Student: Which surface does this nanobody cover on its target, a DUF2218 domain-containing protein from Gammaproteobacteria?

The target sequence is: MSDGEEDGMVVVRDMGLSHREFFRSLQTLAREWQCQIRNDGVLIDYDGGEIDIVLGKEGRRRIAAMSLPRTEVRFCFSRLTLLQSKKFFYRFDLAYRRGGG

The starting nanobody is: EVQLVESGGGVVQPGGSLRLSCAASGFTFSSVAMYWYRQAAGIERELIASISTDGTTRYVDSVKGRFTISRDNSENTMYLQMNSLRAEDTGLYYCTAREILSGIGNVFPFRRYWGQGTLVTVSS

Structure prediction before any mutation:
């Protein structure tokens, strides 16, 4: 039984959404994945590995006269390959799409 | 060599309290975020609490208000104060450390270390 160490990867994104919007969009994915939801993120069992999504403090970005929500989101990948992380982001981005792109 | 050693587990009645400790060595403790996971029989490990290098704490809903994570950087030790314990809190409690390494752009490798766990049993 290993109690040693494992390597992983963190991808950081500055997302234009509030925490409330993050969790609303997550509902679609939570039907497909095993998720442990907490106030500031979600832990996902994915492809035999683990994705820990940690939401930073909710902030605002001013563009002209508009004040828009934004959140730093950290995606911590454990026991997953680069290809598996790209596969995850493909599906994640479909659920979180805000318009073109 | 990195070592994480949990202690403080035991048998307690529902409503009781326990304080777990995680003694760390082999890395710069103050520069590393620390986490508590637990594992009940037949279930995957679940993250229950974390504390960042700046002292910011996070909890899953099932323990929020009952558990308190803290750290003492001068003693290289993290703690979990568990109050109002329930039968569903029974399990093996692990501390972990997540060491973020230098990266490129917005992608950072990390190394995660695990302790061996300390058993908490809540039974009447």
């Amino acid at each position: 039984m290993s109690d040693g160490e494992e390597d992983g990867m963190v991808v950081v994104r500055d997302m234009g959404l509030s925490h409330r919007e993050f969790f609303r969009s997550l509902q679609t994915l939570a039907r497909e994945w095993q998720c442990q939801i907490r106030n500031d993120g979600v832990l996902i069992d994915y492809d035999g590995g683990e994705i820990d999504i940690v939401l930073g403090k909710e902030g605002r970005r001013r563009i002209a006269a508009m004040s828009l929500p934004r959140t730093e989101v950290r995606f911590c990948f454990s026991r997953l390959t680069l290809l598996q992380s790209k596969k995850f982001f493909y599906r994640f981005d479909l659920a979180y799409r805000r318009g073109g792109g | 060599e990195v070592q994480l050693v949990e202690s403080g587990g035991g048998v307690v009645q529902p409503g009781g309290s326990l304080r777990l400790s995680c003694a760390a060595s082999g890395f710069t403790f103050s520069s590393v975020a620390m986490y508590w996971y637990r594992q009940a029989a037949g279930i995957e490990r679940e993250l229950i609490a974390s504390i960042s290098t700046d002292g910011t704490t996070r909890y899953v809903d099932s323990v929020k208000g009952r558990f308190t994570i803290s750290r003492d950087n001068s003693e290289n030790t993290m703690y979990l104060q568990m109050n109002s314990l329930r039968a569903e809190d029974t399990g093996l409690y692990y501390c972990t450390a997540r060491e973020i390494l230098s990266g490129i752009g917005n992608v950072f490798p990390f190394r995660r270390y695990w302790g061996q766990g300390t058993l908490v049993t809540v039974s009447s």

Tutor: Mostly strands, bearing acidic and hydrophobic side chains. Numbering each chain sequentially, without an antibody scheme, the binder's CDR3 pairs backbone to backbone with target Glu6, Gly8, Val10 and Val12, while CDR2 lies by target Asp40. All structures and binding effects here come from prediction, not laboratory measurement.

Student: In round one, how does p.Arg58His stack up against the starting design?

Tutor: It is predicted to come out ahead, and becomes the current lead. In CDR2, arginine forms a salt bridge with target Asp40; histidine instead hydrogen-bonds to and rests against both Asn39 and Asp40. The compact polar ring may fit this target loop better.

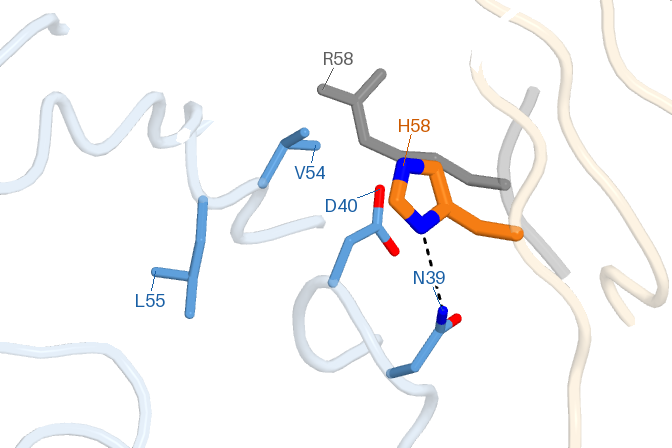
The p.Arg58His change near target Asn39 and Asp40, with the old side chain gray, the new one orange and target residues blue. Here and below, any dashes link polar atoms that lie close in one sampled model; the discussion ignores those that don't recur across predictions.

Student: Does p.Asp54Pro bind more poorly than the current lead, or not?

Tutor: Predicted binding is comparable, so the lead stays. Proline gives up this CDR2 aspartate's salt bridge to target Lys57, suggesting that the pairing is dispensable.

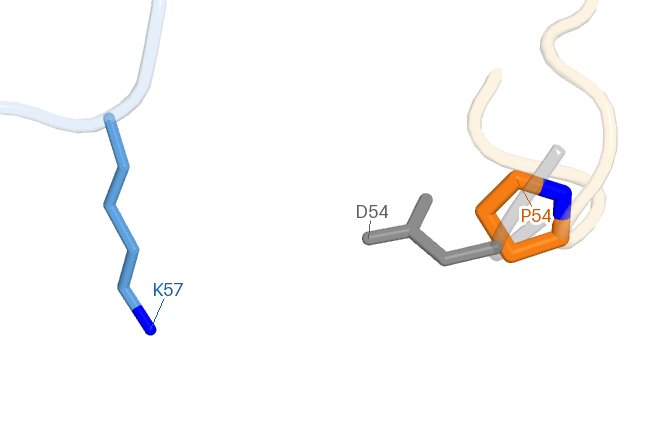
The p.Asp54Pro change beside target Lys57.

Student: How does binding shift, if at all, with p.Val107Leu?

Tutor: It hardly shifts in the model, and valine stays. This CDR3 side chain moves from target Met9 to Val11, apparently an even trade of hydrophobic contacts.

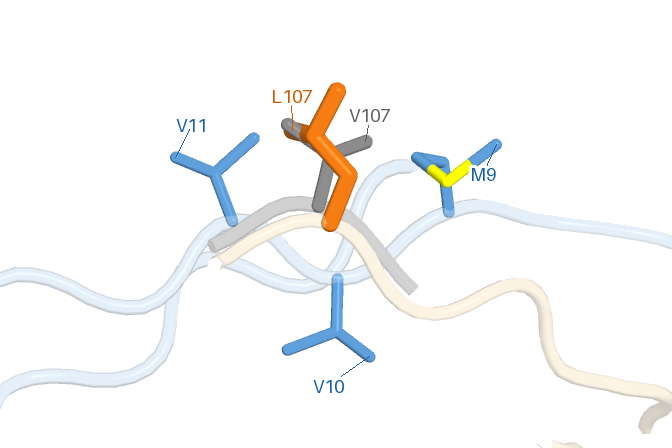
The p.Val107Leu change with target Met9, Val10 and Val11.

Student: Does p.Arg98Tyr make a weaker or stronger partner?

Tutor: Far weaker, by prediction. Arginine in CDR3 pairs with target Asp52 and lies against Cys76. Tyrosine cannot supply that charge, a plausible cause, though the variant cannot be placed reliably.

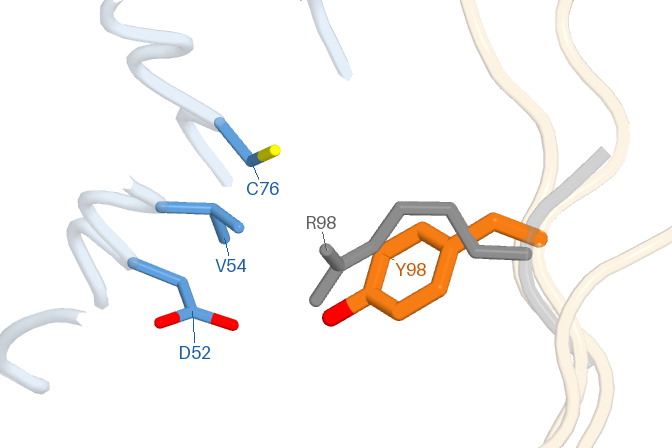
The p.Arg98Tyr change near target Asp52 and Cys76.

Student: Would p.Ser50Arg hurt or help the binder's grip?

Tutor: It is expected to help, and joins the lead. Serine in CDR2 only grazes target Asp40, whereas arginine forms a salt bridge with it and reaches target Val54. Binder Tyr35 also gains a hydrogen bond to target Asp52. These gains seem to outweigh sitting near the target's positive Arg38.

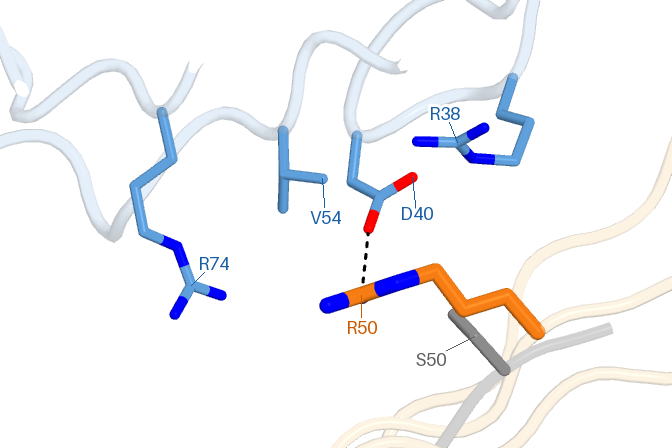
The p.Ser50Arg change among target Arg38, Asp40 and Val54.

Student: In round six, how does p.Arg111Trp compare with the current lead?

Tutor: It falls far behind in the prediction. This CDR3 arginine leans on target Glu5 and pairs with Asp7. A bulky neutral ring probably suits that acidic stretch poorly, but its contacts are uncertain.

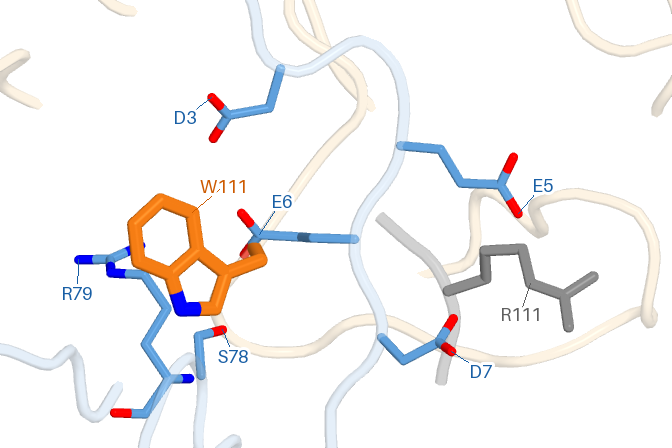
The p.Arg111Trp variant laid onto the earlier design's pose, near target Glu5 and Asp7.

Student: Does p.His58Arg bind any better or worse than the lead?

Tutor: Much worse, the model says. Histidine's hydrogen bonds to target Asn39 and Asp40 are given up, and no dependable arrangement emerges. With binder Arg50 now present, another arginine may crowd positive charge near target Arg38.

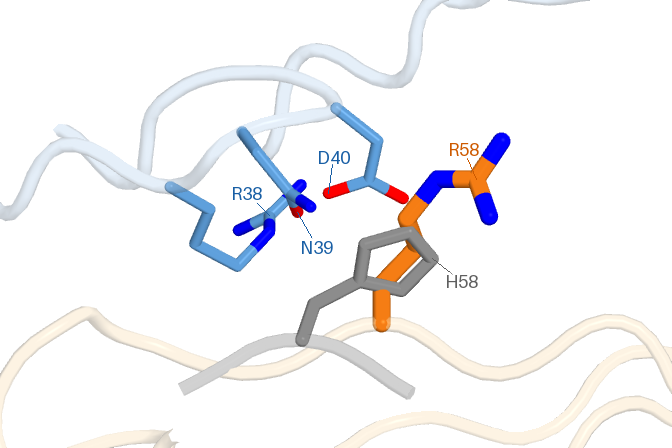
The p.His58Arg change beside target Arg38, Asn39 and Asp40.

Student: Which way, if any, does binding move with p.Phe110Glu?

Tutor: Downward, as computed. The CDR3 phenylalanine nestles against target Gly8, Met9, Val10, Cys76 and Phe77. Glutamate keeps the backbone bond to Gly8 but loses Met9, Cys76 and Phe77, so it likely fills this hydrophobic patch poorly.

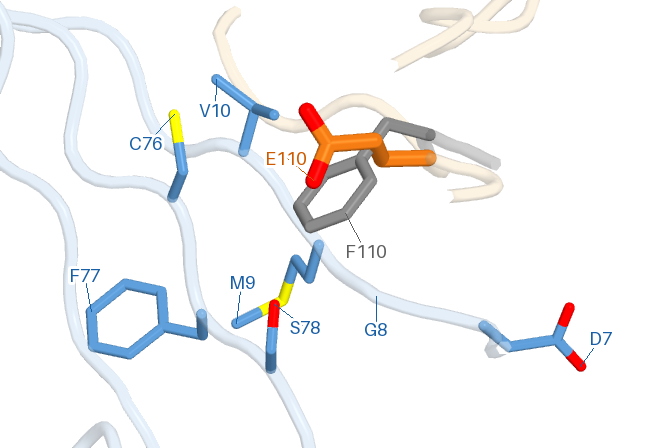
The p.Phe110Glu change with target Met9, Val10, Cys76 and Phe77.

Student: Is the p.Val107Trp variant a stronger or weaker partner?

Tutor: Weaker, it appears from the model. Tryptophan retains valine's contact with target Met9 and adds Val11 and Leu82, so the contacts don't explain the drop. Touching more of the target is no guarantee of improvement.

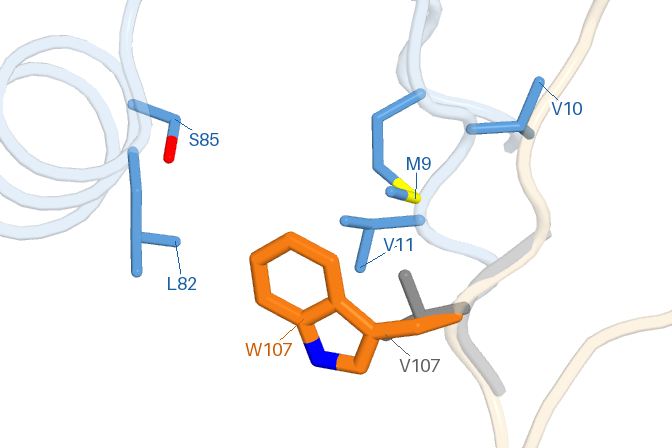
The p.Val107Trp change near target Met9, Val11 and Leu82.

Student: What would p.Arg112Trp do to the grip?

Tutor: It is predicted to weaken it greatly. This CDR3 arginine forms salt bridges with target Glu6 and Glu50 and a hydrogen bond with Ser78. Tryptophan loses those while keeping the backbone bond and packing with Glu6, which points to the charged tip as important.

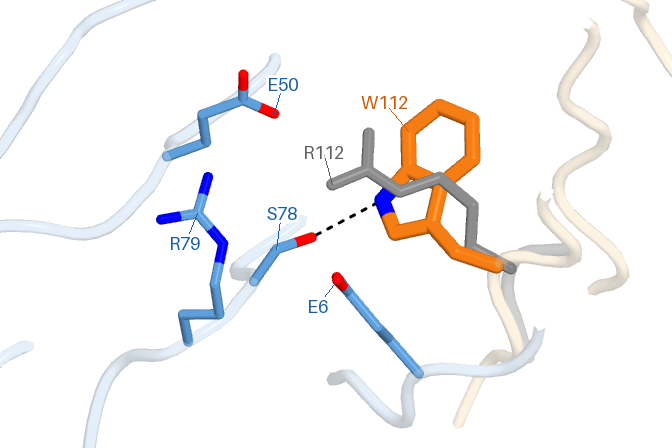
The p.Arg112Trp change among target Glu6, Glu50 and Ser78.

Student: In round eleven, where does p.Phe110Val stand against the current lead?

Tutor: Far behind on modelled binding. Valine still touches target Met9 and Val10 but misses Cys76 and Phe77, and CDR3's backbone bonding along the target strand alters. Glutamate misses those two as well, so the ring's reach may matter more than hydrophobicity alone.

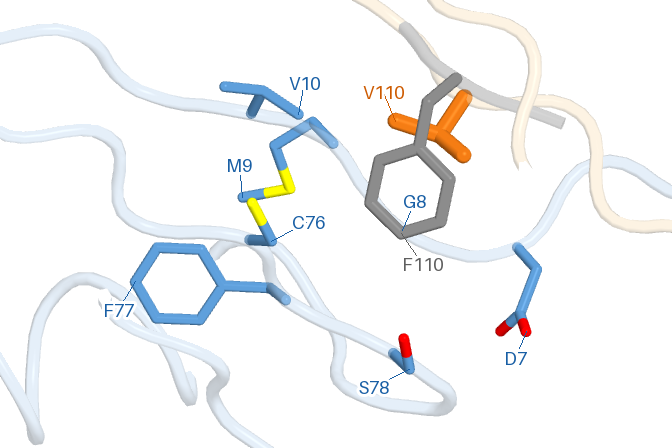
The p.Phe110Val change with target Met9, Val10, Cys76 and Phe77.

Student: Does p.Arg98Leu bind more poorly, or at least as well?

Tutor: Far more poorly, by prediction. Leucine loses the salt bridge to target Asp52 and merely brushes Cys76, while binder Arg112 loses its salt bridges too. Taken with tyrosine's result, this suggests the position needs its positive charge.

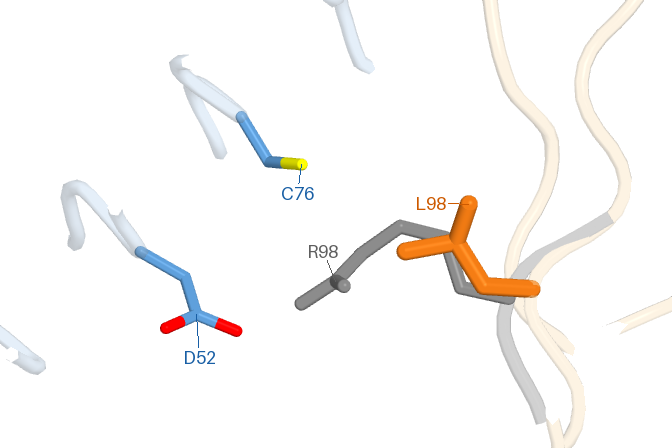
The p.Arg98Leu change beside target Asp52 and Cys76.

Student: Does binding shift with p.Arg112Tyr?

Tutor: It shifts sharply downward in the model. Like tryptophan, tyrosine holds the backbone of target Glu6 but forfeits the salt bridges and the bond to target Ser78. Aromatic bulk seems no substitute for arginine here.

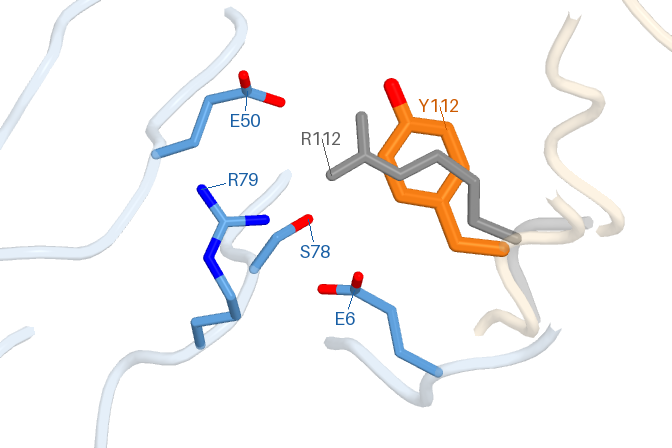
The p.Arg112Tyr change near target Glu6, Glu50 and Ser78.

Student: Is the binder a weaker or stronger partner with p.Thr56Ser?

Tutor: Stronger, the prediction indicates, and the change is kept. Neither residue at this CDR2 position touches the target consistently, so the contacts leave the benefit of removing a methyl group unexplained.

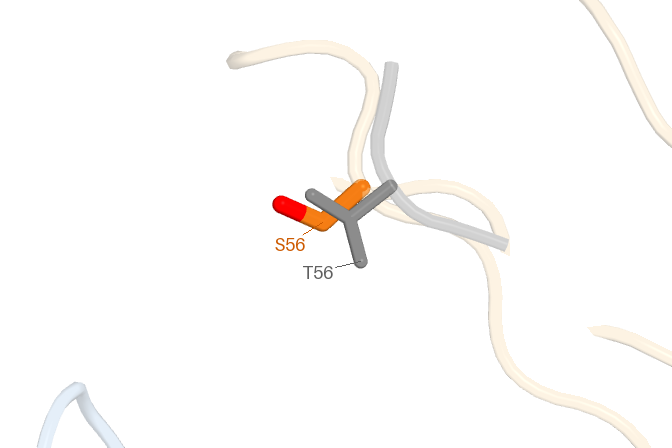
The p.Thr56Ser change, with no target residue close enough to draw.

Student: Would p.Tyr59Ser affect the grip?

Tutor: Binding is expected to hold steady, and tyrosine stays. In CDR2 it only skims target Ile37, Arg38 and Asn39, and serine still skims the first two, so the ring probably contributes little.

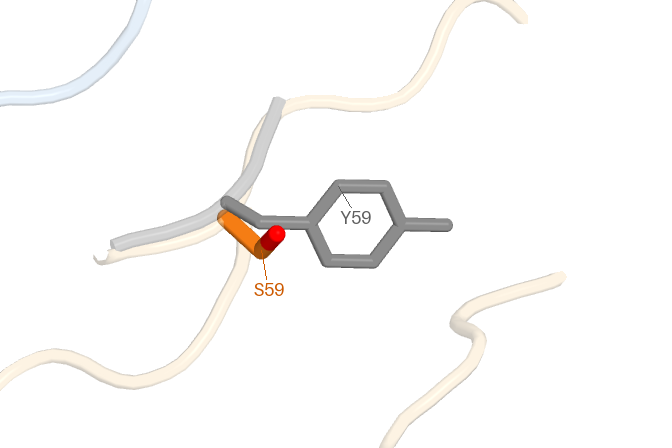
The p.Tyr59Ser change, with no target residue within drawing range.

Student: In round sixteen, how does p.His58Arg fare against the lead that now carries Ser56?

Tutor: It is again predicted to trail badly. Histidine lies along target Arg38, Asn39 and Asp40, while the arginine variant has no trustworthy placement. Binder Arg50 is still present, so charge crowding remains a possible reason.

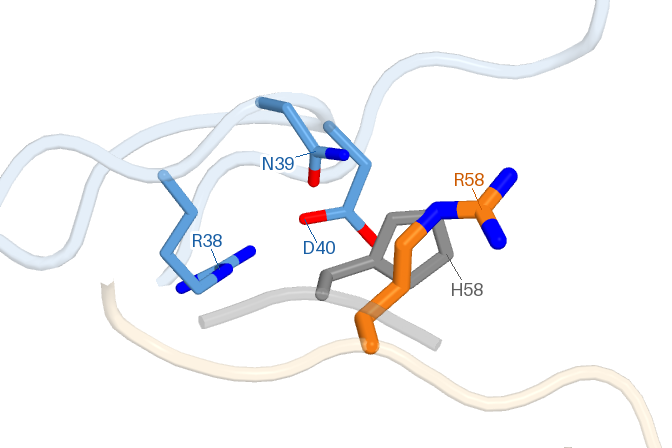
The p.His58Arg change with target Arg38, Asn39 and Asp40.

Student: Is binding poorer, better or comparable with p.Phe108Ile?

Tutor: Poorer, as modelled. Isoleucine keeps this CDR3 position's backbone bond to target Val10 but loses the ring's contact with Val12. Binder Asn106 also loses a hydrogen bond to that residue, so the ring may steady this end of the pairing.

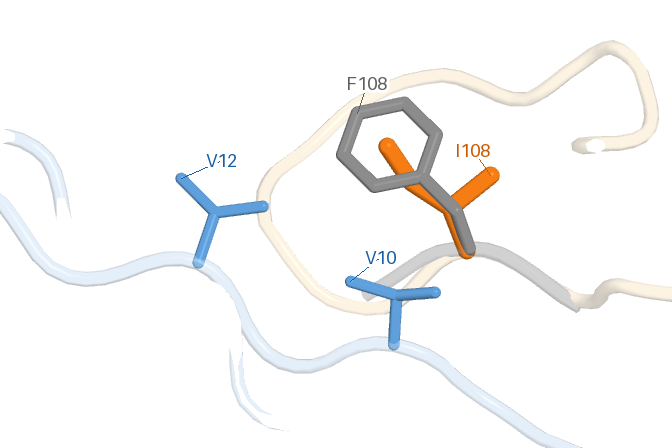
The p.Phe108Ile change beside target Val10 and Val12.

Student: How does binding respond, if at all, to p.Glu99Lys?

Tutor: It shifts upward in the prediction, and the change is kept. Neither side chain at this CDR3 position makes a lasting target contact. Reversing the charge might suit the acidic surface at a distance, but that is only an inference.

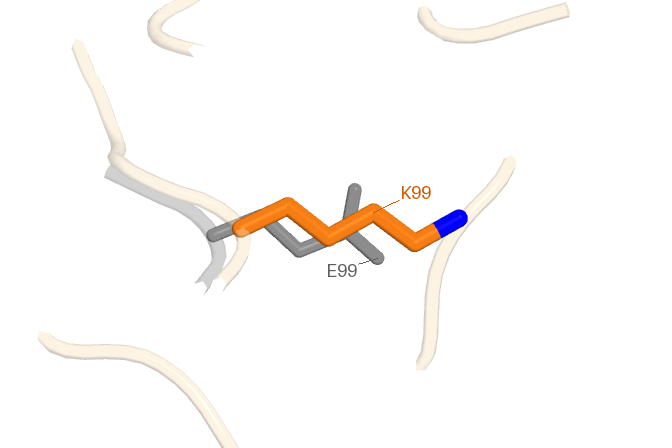
The p.Glu99Lys change, with no target residue near enough to show.

Student: Which design is best overall?

Tutor: The one combining p.Ser50Arg, p.Thr56Ser, p.Arg58His and p.Glu99Lys. It is predicted to bind far better than the start, with a confidently modelled interface.

Its sequence is: EVQLVESGGGVVQPGGSLRLSCAASGFTFSSVAMYWYRQAAGIERELIARISTDGSTHYVDSVKGRFTISRDNSENTMYLQMNSLRAEDTGLYYCTARKILSGIGNVFPFRRYWGQGTLVTVSS

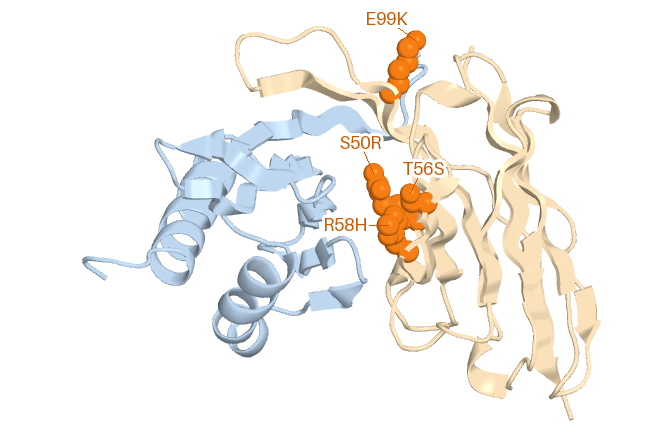
The final complex, with the target pale blue, the binder pale orange and side chains that differ from the start as orange spheres.

Student: So what does this target want from a binder?

Tutor: The predictions favor a CDR3 that pairs along the target's strand and meets its acids with arginines: binder Arg98 for target Asp52, and binder Arg112 for target Glu6 and Glu50. Binder Arg111 also seems worth keeping, although its salt bridge is not among the final contacts. Phenylalanine is preferred at binder position 108, against target Val12, and at 110, reaching target Cys76 and Phe77. In CDR2, they favor Arg50 and His58 around target Asp40, while binder Ser56 and Lys99 in CDR3 help without steady contact.

Binder positions 54 and 59 tolerate the changes tried, and 107 accepts leucine but not tryptophan. Above all, the predictions argue against putting neutral side chains in place of those CDR3 arginines, shrinking either phenylalanine, or restoring Arg58 alongside Arg50.